# Designing a minibinder against a greasy groove on SecB

How does a small protein hold on to a surface that is mostly hydrocarbon, yet edged with charge and exposed polar backbone? That is the problem posed by this site on SecB, the protein-export chaperone, here from Flavobacteriales. SecB keeps bacterial proteins unfolded until they are exported. Everything said here about structure and binding is a computer prediction, and none of it has been measured at the bench.

Target, SecB: MNQASFKFINYKVVNFSFNSDNIKGEDISIKLDPSGVYSVNDKTFTLSFNFYAFNKQESHNEHFVYCEMQADFKFSDDVINLESIPNYFYPNCIAIVFPYLRSFISSLTIQANLKPIILPTMNLTSLSNPLQQNTTQR

Starting binder, a minibinder of 89 residues: GKEIKKKTEIKFTLENGKEIIITVELTKEGEVILSSDEKTPEMKQYFDFLKEFGLSFENFTKNYSVLVTFLEKFFGEEVIKEEIIKEEN

This is the structural model for those sequences.
């Protein structure tokens, strides 16, 4: 029996930057901000990951690596609004997309001849709860 | 701990006709175990990632999107059918 209520369509890197002038030391902090937009007419959920790498004594506004990655998921016609999105979607979409973000960040930092940044596997609730809270409908 | 509280076996059919069985088990201690009749080290590494990420038994069995997406990436073929072939509560 088919139980999939959504399908991953694709991802893309919307924007990224590298600014070596903002490297201020060896202690690296990261910030990952998930958010979403559900388009009712298209039955499409767009997940956005905003990733920042910066030195521990700085803020994410002084990042030396930035990446915005987006991913699209198509829902069945019975998902008529944001409230009808099943709660299991939020952790599942993160699990689908996170490996692509991890791979891109590691590749970017390797190609920039930096010590590679390998995103650690993050706590699921630390990502899925903010995603759900920062999801809007259009 | 190998005492199993819940078990679901799902058969996935790829567009080229290949069939893969993935088994999702929940131990009495609350551990989620993924296994497959496809026994490559690469498949095991992916299952270990999903386990480390902390998806629940219900996340895998209430919908197959995570497993379908992985299989399609792993084999380079679309999944055209998913069917439960065994359930144990």
């Amino acid at each position: 029996m088919n139980q999939a209520s959504f399908k991953f369509i694709n991802y893309k890197v919307v924007n990224f930057s590298f600014n070596s002038d903002n490297i201020k030391g060896e202690d690296i902090s990261i910030k990952l901000d998930p958010s979403g937009v559900y388009s009712v007419n298209d039955k499409t959920f767009t997940l956005s990951f905003n990733f920042y790498a910066f030195n521990k004594q700085e803020s994410h506004n002084e990042h030396f690596v930035y990446c915005e990655m987006q991913a699209d998921f198509k829902f069945s016609d019975d998902v008529i609004n944001l409230e009808s999105i099943p709660n299991y979607f939020y952790p599942n979409c993160i699990a689908i997309v996170f490996p692509y973000l991890r791979s891109f960040i590691s590749s970017l930092t390797i190609q920039a001849n930096l010590k590679p940044i390998i995103l650690p596997t993050m706590n699921l609730t630390s990502l899925s709860n903010p995603l759900q809270q920062n999801t809007t409908q259009r | 701990g190998k005492e199993i509280k819940k078990k679901t076996e799902i058969k996935f059919t790829l567009e080229n006709g290949k069939e893969i069985i993935i088994t999702v088990e929940l131990t009495k201690e609350g551990e989620v175990i993924l296994s497959s009749d496809e026994k490559t080290p690469e498949m095991k590494q992916y299952f270990d990632f999903l386990k480390e990420f902390g998806l629940s038994f219900e996340n895998f069995t209430k919908n197959y999107s995570v497993l379908v997406t992985f299989l399609e990436k792993f084999f380079g073929e679309e999944v055209i059918k998913e069917e439960i072939i065994k359930e144990e509560n």

On the target, helices supply Tyr88, Phe89, Pro91, Ile94, Ala95, Ile96, Phe98, Pro99 and Leu124, with Asn92 and Arg102 among them. Strands add Phe6, Lys7, Phe8 and Phe73, and a loop brings Thr121, Met122 and Asn123. The binder meets this surface mainly with three helices and the loops between them. Each step below tests one mutation on the incumbent, the best design so far by prediction.

## 1. p.Ser65Met

Against the target, the p.Ser65Met variant is predicted to perform far better than the incumbent, and it is carried forward. Residue 65 sits on binder helix 3. The serine side chain hydrogen-bonds to the backbone of target Phe6 and packs on that residue. Methionine gives up the hydrogen bond but packs on Phe6, Lys7, Phe8 and Ile96. Elsewhere, binder Phe49 gains Thr121, while binder Phe53 gains Pro91 and a backbone-to-backbone hydrogen bond with Leu124. The likely reason is that a larger, nonpolar side chain suits this greasy patch better than a small polar one.

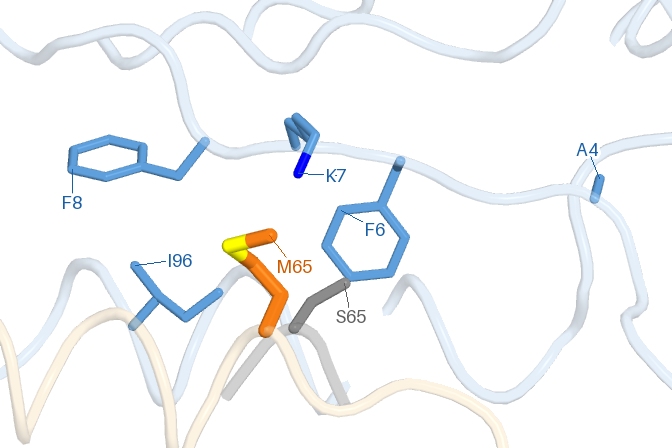
Close-up of p.Ser65Met, with the old side chain gray, the new one orange and target residues Ala4, Phe6, Lys7, Phe8 and Ile96 blue. In every panel, a dashed line is a polar contact in that particular model; the text follows the consensus of the predictions, so the two can differ.

## 2. p.Lys73Ile

Consider p.Lys73Ile, which is predicted to worsen binding severely; the incumbent stays. Lys73, further along binder helix 3, packs on target Tyr100. With isoleucine there, the model does not settle on a trustworthy arrangement, so no replacement contacts can be read. Losing the lysine's positive charge beside an aromatic residue may be part of the cost.

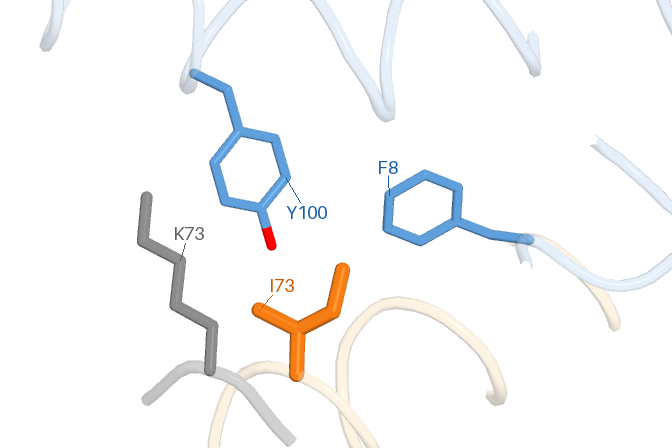
Close-up of p.Lys73Ile near target residues Phe8 and Tyr100.

## 3. p.Phe74Lys

If p.Phe74Lys is tested, it should come out ahead of the incumbent by a plain margin, and the prediction makes it the new incumbent. Residue 74 is on binder helix 3, and neither the phenylalanine nor the lysine holds a steady contact with the target. The shifts lie elsewhere: binder Phe49 gains Ala95, and binder Met65 loses Phe8. These small exchanges do not explain the gain. One possibility is that the position faces water, where a charged side chain is more at home than a greasy one.

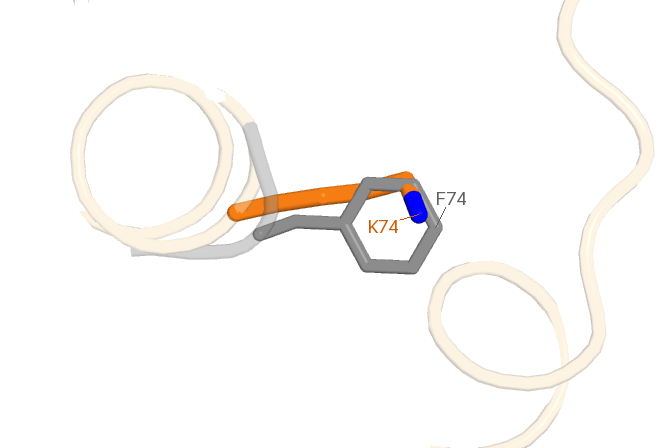
Close-up of p.Phe74Lys, where no target residue is close enough to be drawn.

## 4. p.Phe53Tyr

For the p.Phe53Tyr variant, the predicted strength of binding shrinks by a large margin, and the incumbent is kept. Phe53, on binder helix 1, packs on target residues Pro91, Ile94, Ala95, Asn123 and Leu124, and its backbone hydrogen-bonds with that of Leu124. The tyrosine version yields no pose firm enough to interpret. Tyrosine differs from phenylalanine only by a hydroxyl, so a polar group in largely nonpolar surroundings is the natural suspect.

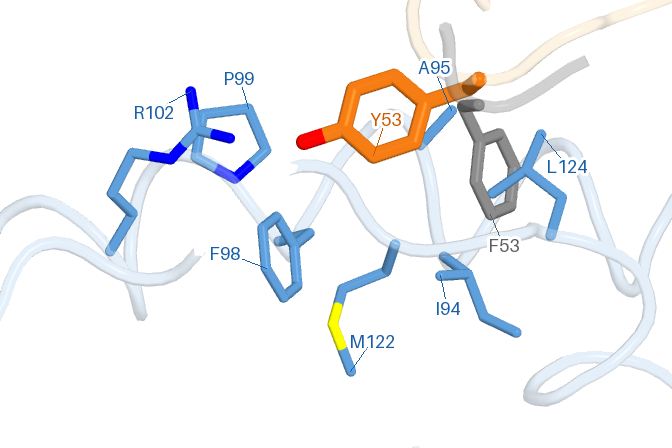
Close-up of p.Phe53Tyr with target residues Ile94, Ala95, Phe98, Pro99, Arg102, Met122 and Leu124.

## 5. p.Phe53Trp

Looking at p.Phe53Trp, the predicted binding verdict is strongly unfavorable, and the incumbent remains. At this same helix 1 position, tryptophan keeps Ile94, Ala95 and Leu124 and adds Phe98, Thr121, Met122 and Leu127. It loses Pro91, Asn123 and the backbone hydrogen bond with Leu124. Nearby, binder Leu55 gains Leu124, while binder Phe49 loses Thr121. The longer contact list brings no predicted benefit; tryptophan's extra bulk may simply be more than this spot accommodates well.

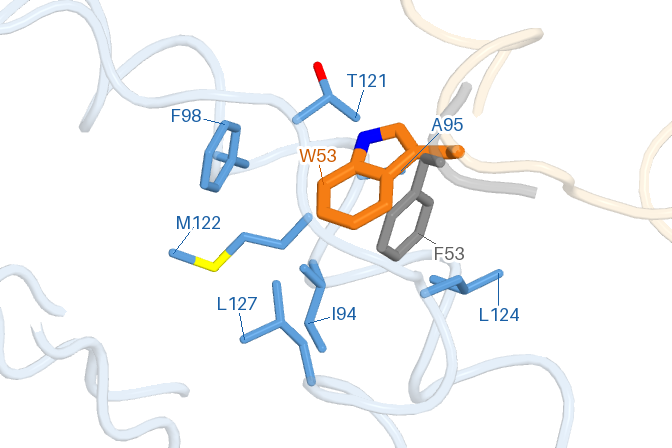
Close-up of p.Phe53Trp with target residues Ile94, Ala95, Phe98, Thr121, Met122, Leu124 and Leu127.

## 6. p.Phe49Gly

p.Phe49Gly in the binder, when compared with the incumbent, produces much looser predicted binding, so it is not kept. Phe49 lies on binder helix 1 and packs on target Ala95, Phe98, Pro99 and Thr121. Once it becomes glycine, the interface can no longer be modelled with confidence. Glycine has no side chain with which to cover those residues, which probably accounts for much of the loss.

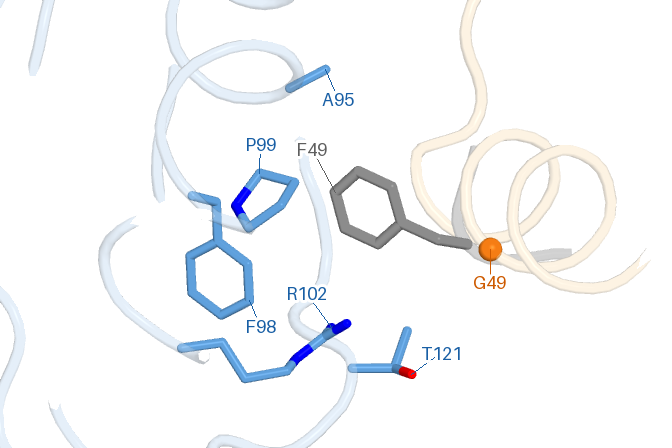
Close-up of p.Phe49Gly with target residues Ala95, Phe98, Pro99, Arg102 and Thr121.

## 7. p.Asn59Asp

Against the target, the p.Asn59Asp variant is predicted to perform far worse than the incumbent, which stands. Asn59, on binder helix 2, makes two kinds of hydrogen bond to target Asn92, one of them from its own backbone. Aspartate retains a hydrogen bond to Asn92 but not the backbone one. Around it, binder Phe53 gains Phe98 and Thr121 but loses Pro91, binder Leu55 gains Leu124, and binder Phe49 loses Ala95 and Thr121. Aspartate is close to asparagine in size, so its negative charge is the likelier source of trouble.

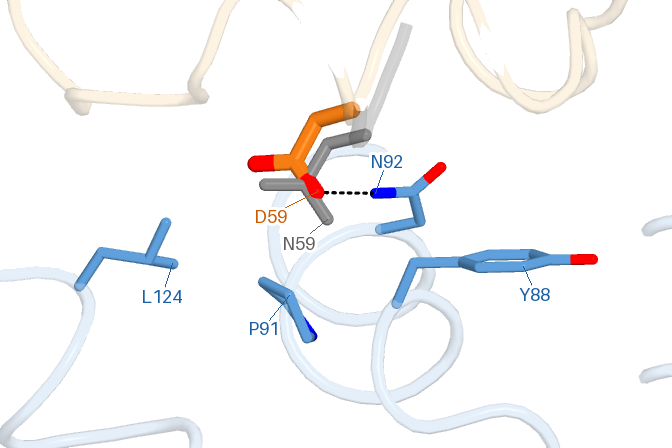
Close-up of p.Asn59Asp with target residues Tyr88, Pro91, Asn92 and Leu124.

## 8. p.Phe49Tyr

Consider p.Phe49Tyr, which is predicted to worsen binding by a plain margin; the incumbent is unchanged. On binder helix 1, the tyrosine side chain hydrogen-bonds to the backbone of target Ala95 and still packs on Phe98, Pro99 and Thr121, though no longer on Ala95. Binder Phe53 trades Asn123 for Thr121, binder Asn59 now packs on Asn92, and binder Met65 gains Phe8. The added hydroxyl finds a partner, yet that seems not to repay the cost of placing a polar group here.

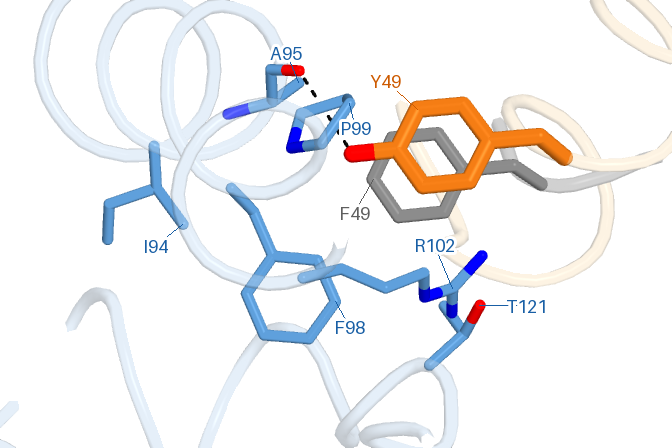
Close-up of p.Phe49Tyr with target residues Ile94, Ala95, Phe98, Pro99, Arg102 and Thr121.

## 9. p.Thr69Met

If p.Thr69Met is tested, it should come out far behind the incumbent, according to the prediction, and it is set aside. Thr69 is on binder helix 3 and packs on target Phe8 and Ile96. The methionine variant gives no dependable picture of the interface. Both neighbors are greasy, so polarity is an unlikely objection; the greater length of methionine may be what does not fit.

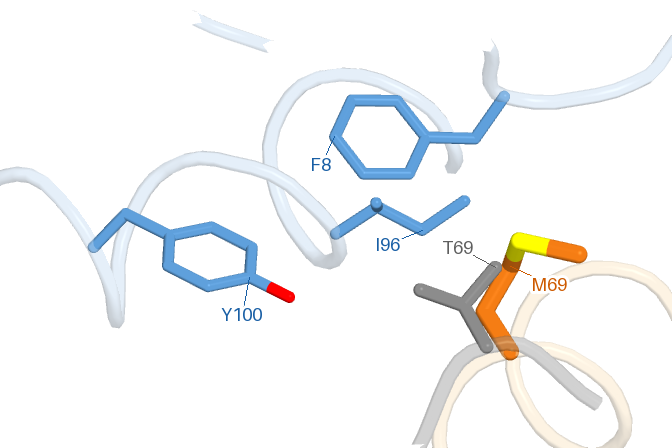
Close-up of p.Thr69Met with target residues Phe8, Ile96 and Tyr100.

## 10. p.Met65Tyr

For the p.Met65Tyr variant, the predicted strength of binding shrinks greatly, and the incumbent holds. This mutation revisits the helix 3 position from the first step. The methionine now there packs on target Phe6, Lys7 and Ile96. With tyrosine, the model is too unsure of the complex for contacts to be listed. A bulky ring carrying a polar hydroxyl may suit this patch less well than methionine's slender, nonpolar chain.

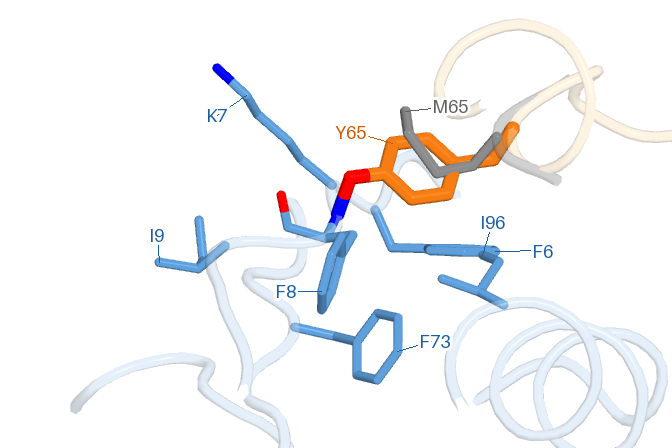
Close-up of p.Met65Tyr with target residues Phe6, Lys7, Phe8, Ile9, Phe73 and Ile96.

## 11. p.Ile84Glu

Looking at p.Ile84Glu, the predicted binding verdict is unfavorable by a plain margin, and the incumbent stays. Ile84, on binder strand 4, does no more than graze target Met1, and glutamate has no steady contact at all. Elsewhere, binder Phe53 gains Thr121 but loses Pro91 and Asn123, and binder Phe49 loses Ala95. How a change at the margin leads to those losses is not clear from the contacts; swapping a greasy side chain for a charged one may disturb the binder itself.

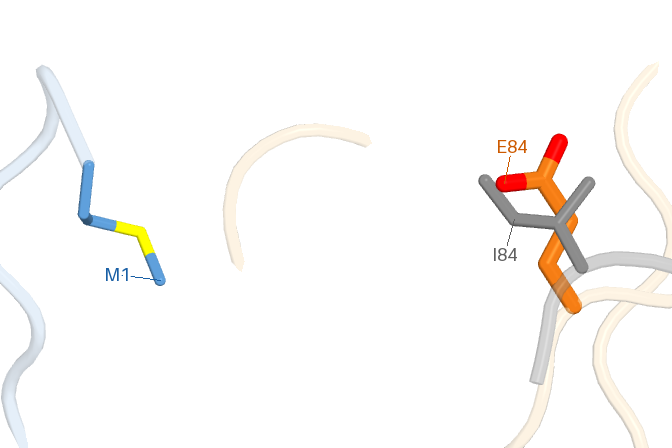
Close-up of p.Ile84Glu with target residue Met1.

## 12. p.Leu55Pro

p.Leu55Pro in the binder, when compared with the incumbent, produces far looser predicted binding, and it is dropped. Leu55 sits in the loop after helix 1 and packs on target Pro91 and Ala95. The proline variant leaves the model without a clear binding arrangement. Proline restricts the backbone and offers a smaller greasy surface than leucine, and either could contribute.

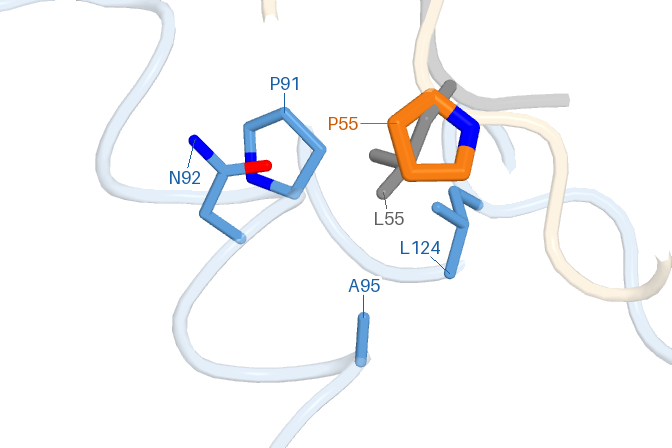
Close-up of p.Leu55Pro with target residues Pro91, Asn92, Ala95 and Leu124.

## 13. p.Phe49Glu

Against the target, the p.Phe49Glu variant is predicted to perform far worse than the incumbent, which is retained. On binder helix 1, glutamate forms a salt bridge with target Arg102 but gives up the packing on Ala95, Phe98, Pro99 and Thr121. Binder Phe53 gains Phe98 while losing Pro91, Ile94 and Asn123. Binder Asn63 gains a side-chain hydrogen bond to the backbone of Phe6, and binder Met65 gains Phe8. One well-matched charge pair apparently does not make up for the lost greasy contact.

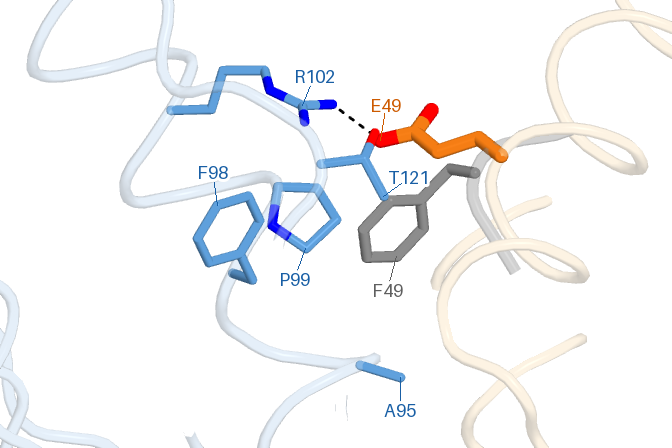
Close-up of p.Phe49Glu with target residues Ala95, Phe98, Pro99, Arg102 and Thr121.

## 14. p.Lys39Pro

Consider p.Lys39Pro, which is predicted to improve binding by a plain margin and so becomes the incumbent. Residue 39 lies in a binder loop, and neither lysine nor proline has a steady contact with the target. Elsewhere, binder Tyr46 gains Pro99 and binder Met65 gains Phe73 and Phe89. Against that, binder Leu55 loses Ala95, binder Asn63 loses Phe6, and the backbone of binder Asn59 loses its hydrogen bond to Asn92. The mixed exchange does not settle the cause, though proline may help by stiffening the loop.

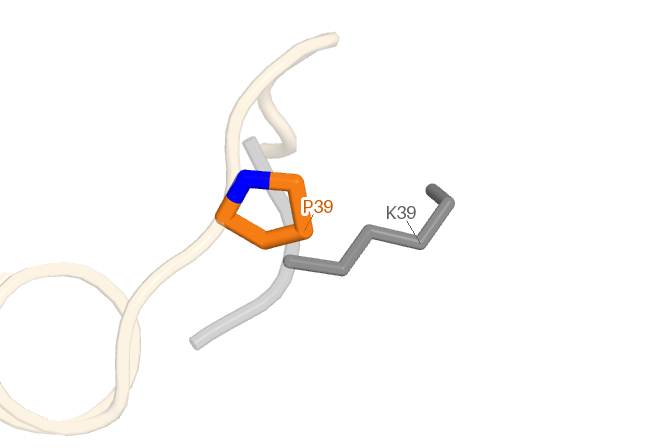
Close-up of p.Lys39Pro, where no target residue is close enough to be drawn.

## 15. p.Phe53Leu

If p.Phe53Leu is tested, it should come out far behind the incumbent, by prediction, so the incumbent stays. Back on binder helix 1, leucine keeps target Ala95 and Leu124, gains Thr121 and preserves the backbone hydrogen bond with Leu124. It loses Pro91, Ile94 and Asn123, while binder Leu55 gains Leu124. Leucine is nonpolar too, so the shortfall probably reflects its smaller size and lack of an aromatic ring.

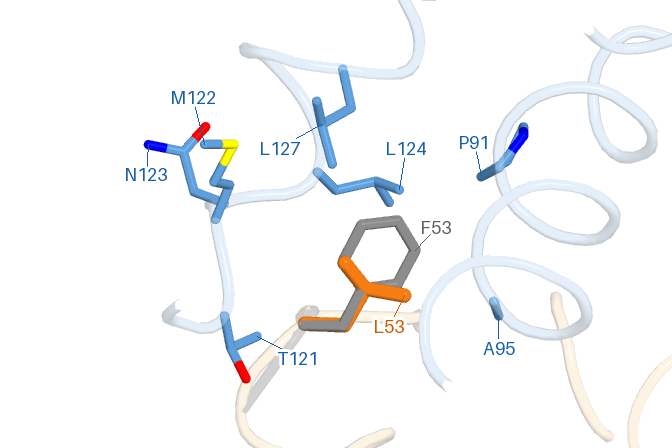
Close-up of p.Phe53Leu with target residues Pro91, Ala95, Thr121, Met122, Asn123, Leu124 and Leu127.

## 16. p.Lys62Met

For the p.Lys62Met variant, the predicted strength of binding shrinks by a plain margin, and the incumbent is kept. Lys62, on binder helix 2, has only a fleeting touch on target Gln3, and methionine has no steady contact. So slight a change at the interface does not account for the result. Trading a charged side chain for a greasy one at a largely uncovered position may carry a cost of its own.

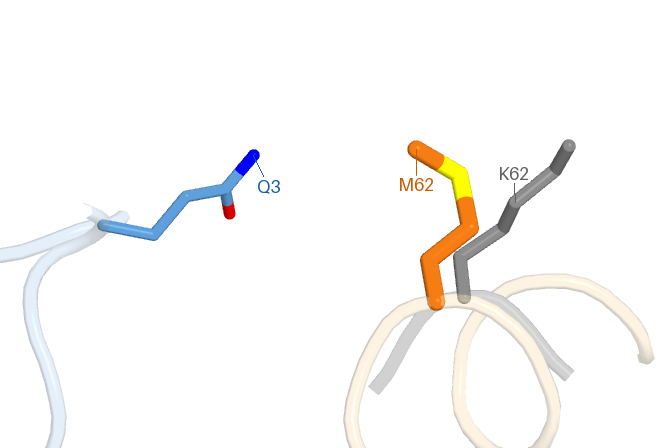
Close-up of p.Lys62Met with target residue Gln3.

## 17. p.Lys73Tyr

Looking at p.Lys73Tyr, the predicted binding verdict is strongly unfavorable, and the incumbent remains. Lysine at this helix 3 position packs on target Tyr100; the tyrosine variant has no reliably modelled interface. Like isoleucine before it, tyrosine lacks the positive charge, which fits the idea that the charge matters here.

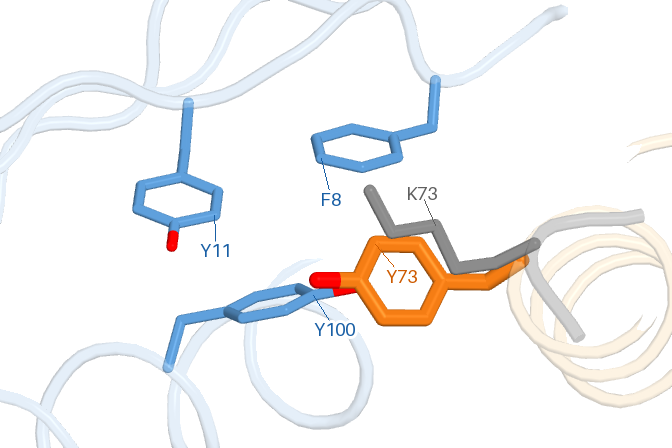
Close-up of p.Lys73Tyr, laid onto the earlier design's pose, with target residues Phe8, Tyr11 and Tyr100.

## 18. p.Phe49Ser

p.Phe49Ser in the binder, when compared with the incumbent, produces much looser predicted binding, and it goes no further. The phenylalanine on binder helix 1 covers target Ala95, Phe98, Pro99 and Thr121. With serine, the predicted complex is too uncertain to read. A small, polar side chain is a poor substitute for a large aromatic one on this surface.

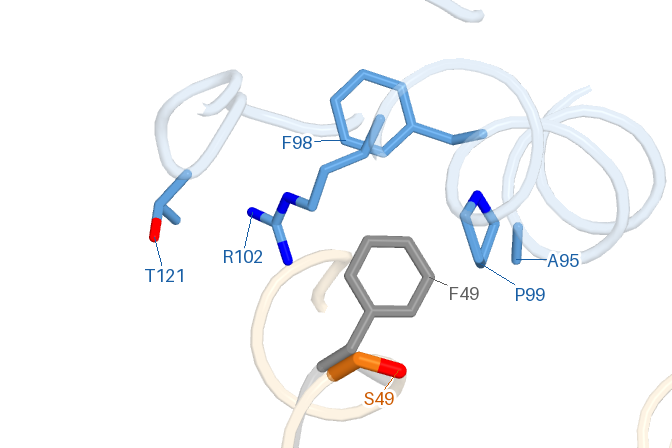
Close-up of p.Phe49Ser with target residues Ala95, Phe98, Pro99, Arg102 and Thr121.

## 19. p.Phe53Trp, with Pro39 in place

Against the target, the p.Phe53Trp variant is predicted to perform worse than the incumbent, this time by a plain margin. The mutation was seen earlier, but the binder now carries Pro39. The tryptophan side chain hydrogen-bonds to the backbone of target Pro91 and packs on Ile94, Ala95, Thr121, Met122, Asn123, Leu124 and Leu127. Packing on Pro91 and the backbone hydrogen bond with Leu124 are lost. Again, broader contact does not bring a better prediction, consistent with a side chain too large for the spot.

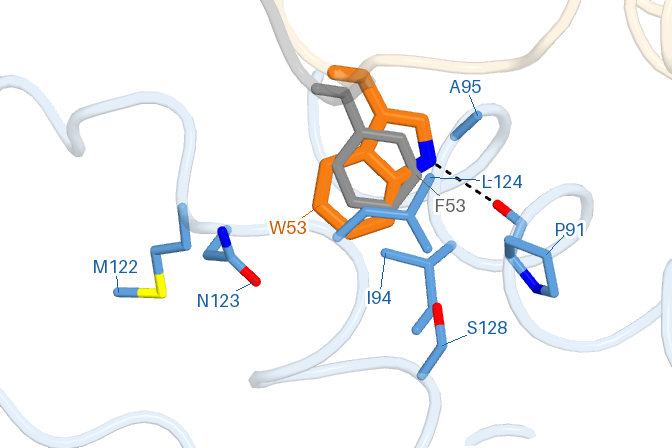
Close-up of p.Phe53Trp with target residues Pro91, Ile94, Ala95, Met122, Asn123, Leu124 and Ser128.

## The design that emerges

The overall best is the design from step 14, which carries p.Ser65Met, p.Phe74Lys and p.Lys39Pro. It is predicted to bind far better than the starting binder, with a confidently modelled interface.

Final binder: GKEIKKKTEIKFTLENGKEIIITVELTKEGEVILSSDEPTPEMKQYFDFLKEFGLSFENFTKNYMVLVTFLEKKFGEEVIKEEIIKEEN

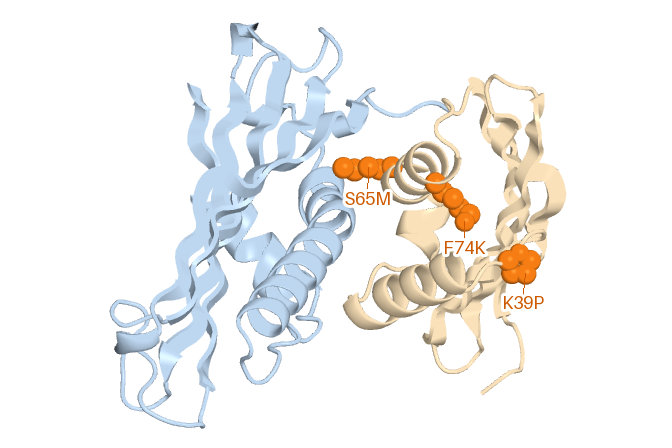
The whole final complex, with the target pale blue, the binder pale orange and the side chains that differ from the start shown as orange spheres.

## What this target wants from a binder

The predictions favor a greasy, closely fitted core with a few polar contacts around it. On binder helix 1, positions 49 and 53 both call for phenylalanine. At 49, glycine, serine, glutamate and tyrosine are all predicted to fare worse, even when a new hydrogen bond or salt bridge forms. At 53, leucine, tyrosine and tryptophan all fall short in the predictions, which points to a nonpolar aromatic side chain of just this size.

On helix 3, position 65 favors methionine over both serine and tyrosine, so a slender nonpolar chain is the best guide there. Thr69 should stay small, and Lys73 should stay lysine beside target Tyr100, though only one replacement was tried at the first and two at the second. Asn59 is best left neutral opposite target Asn92, and Leu55 is best not made proline.

Away from the main contacts, lysine at 74 and proline at 39 are each predicted to help, for reasons the contacts leave open. Ile84 and Lys62 are better left alone, although they touch little. What the predictions say to avoid, then, is polarity or charge in place of the core phenylalanines, extra bulk where the fit is already close, and the assumption that a longer list of contacts means a better predicted binder.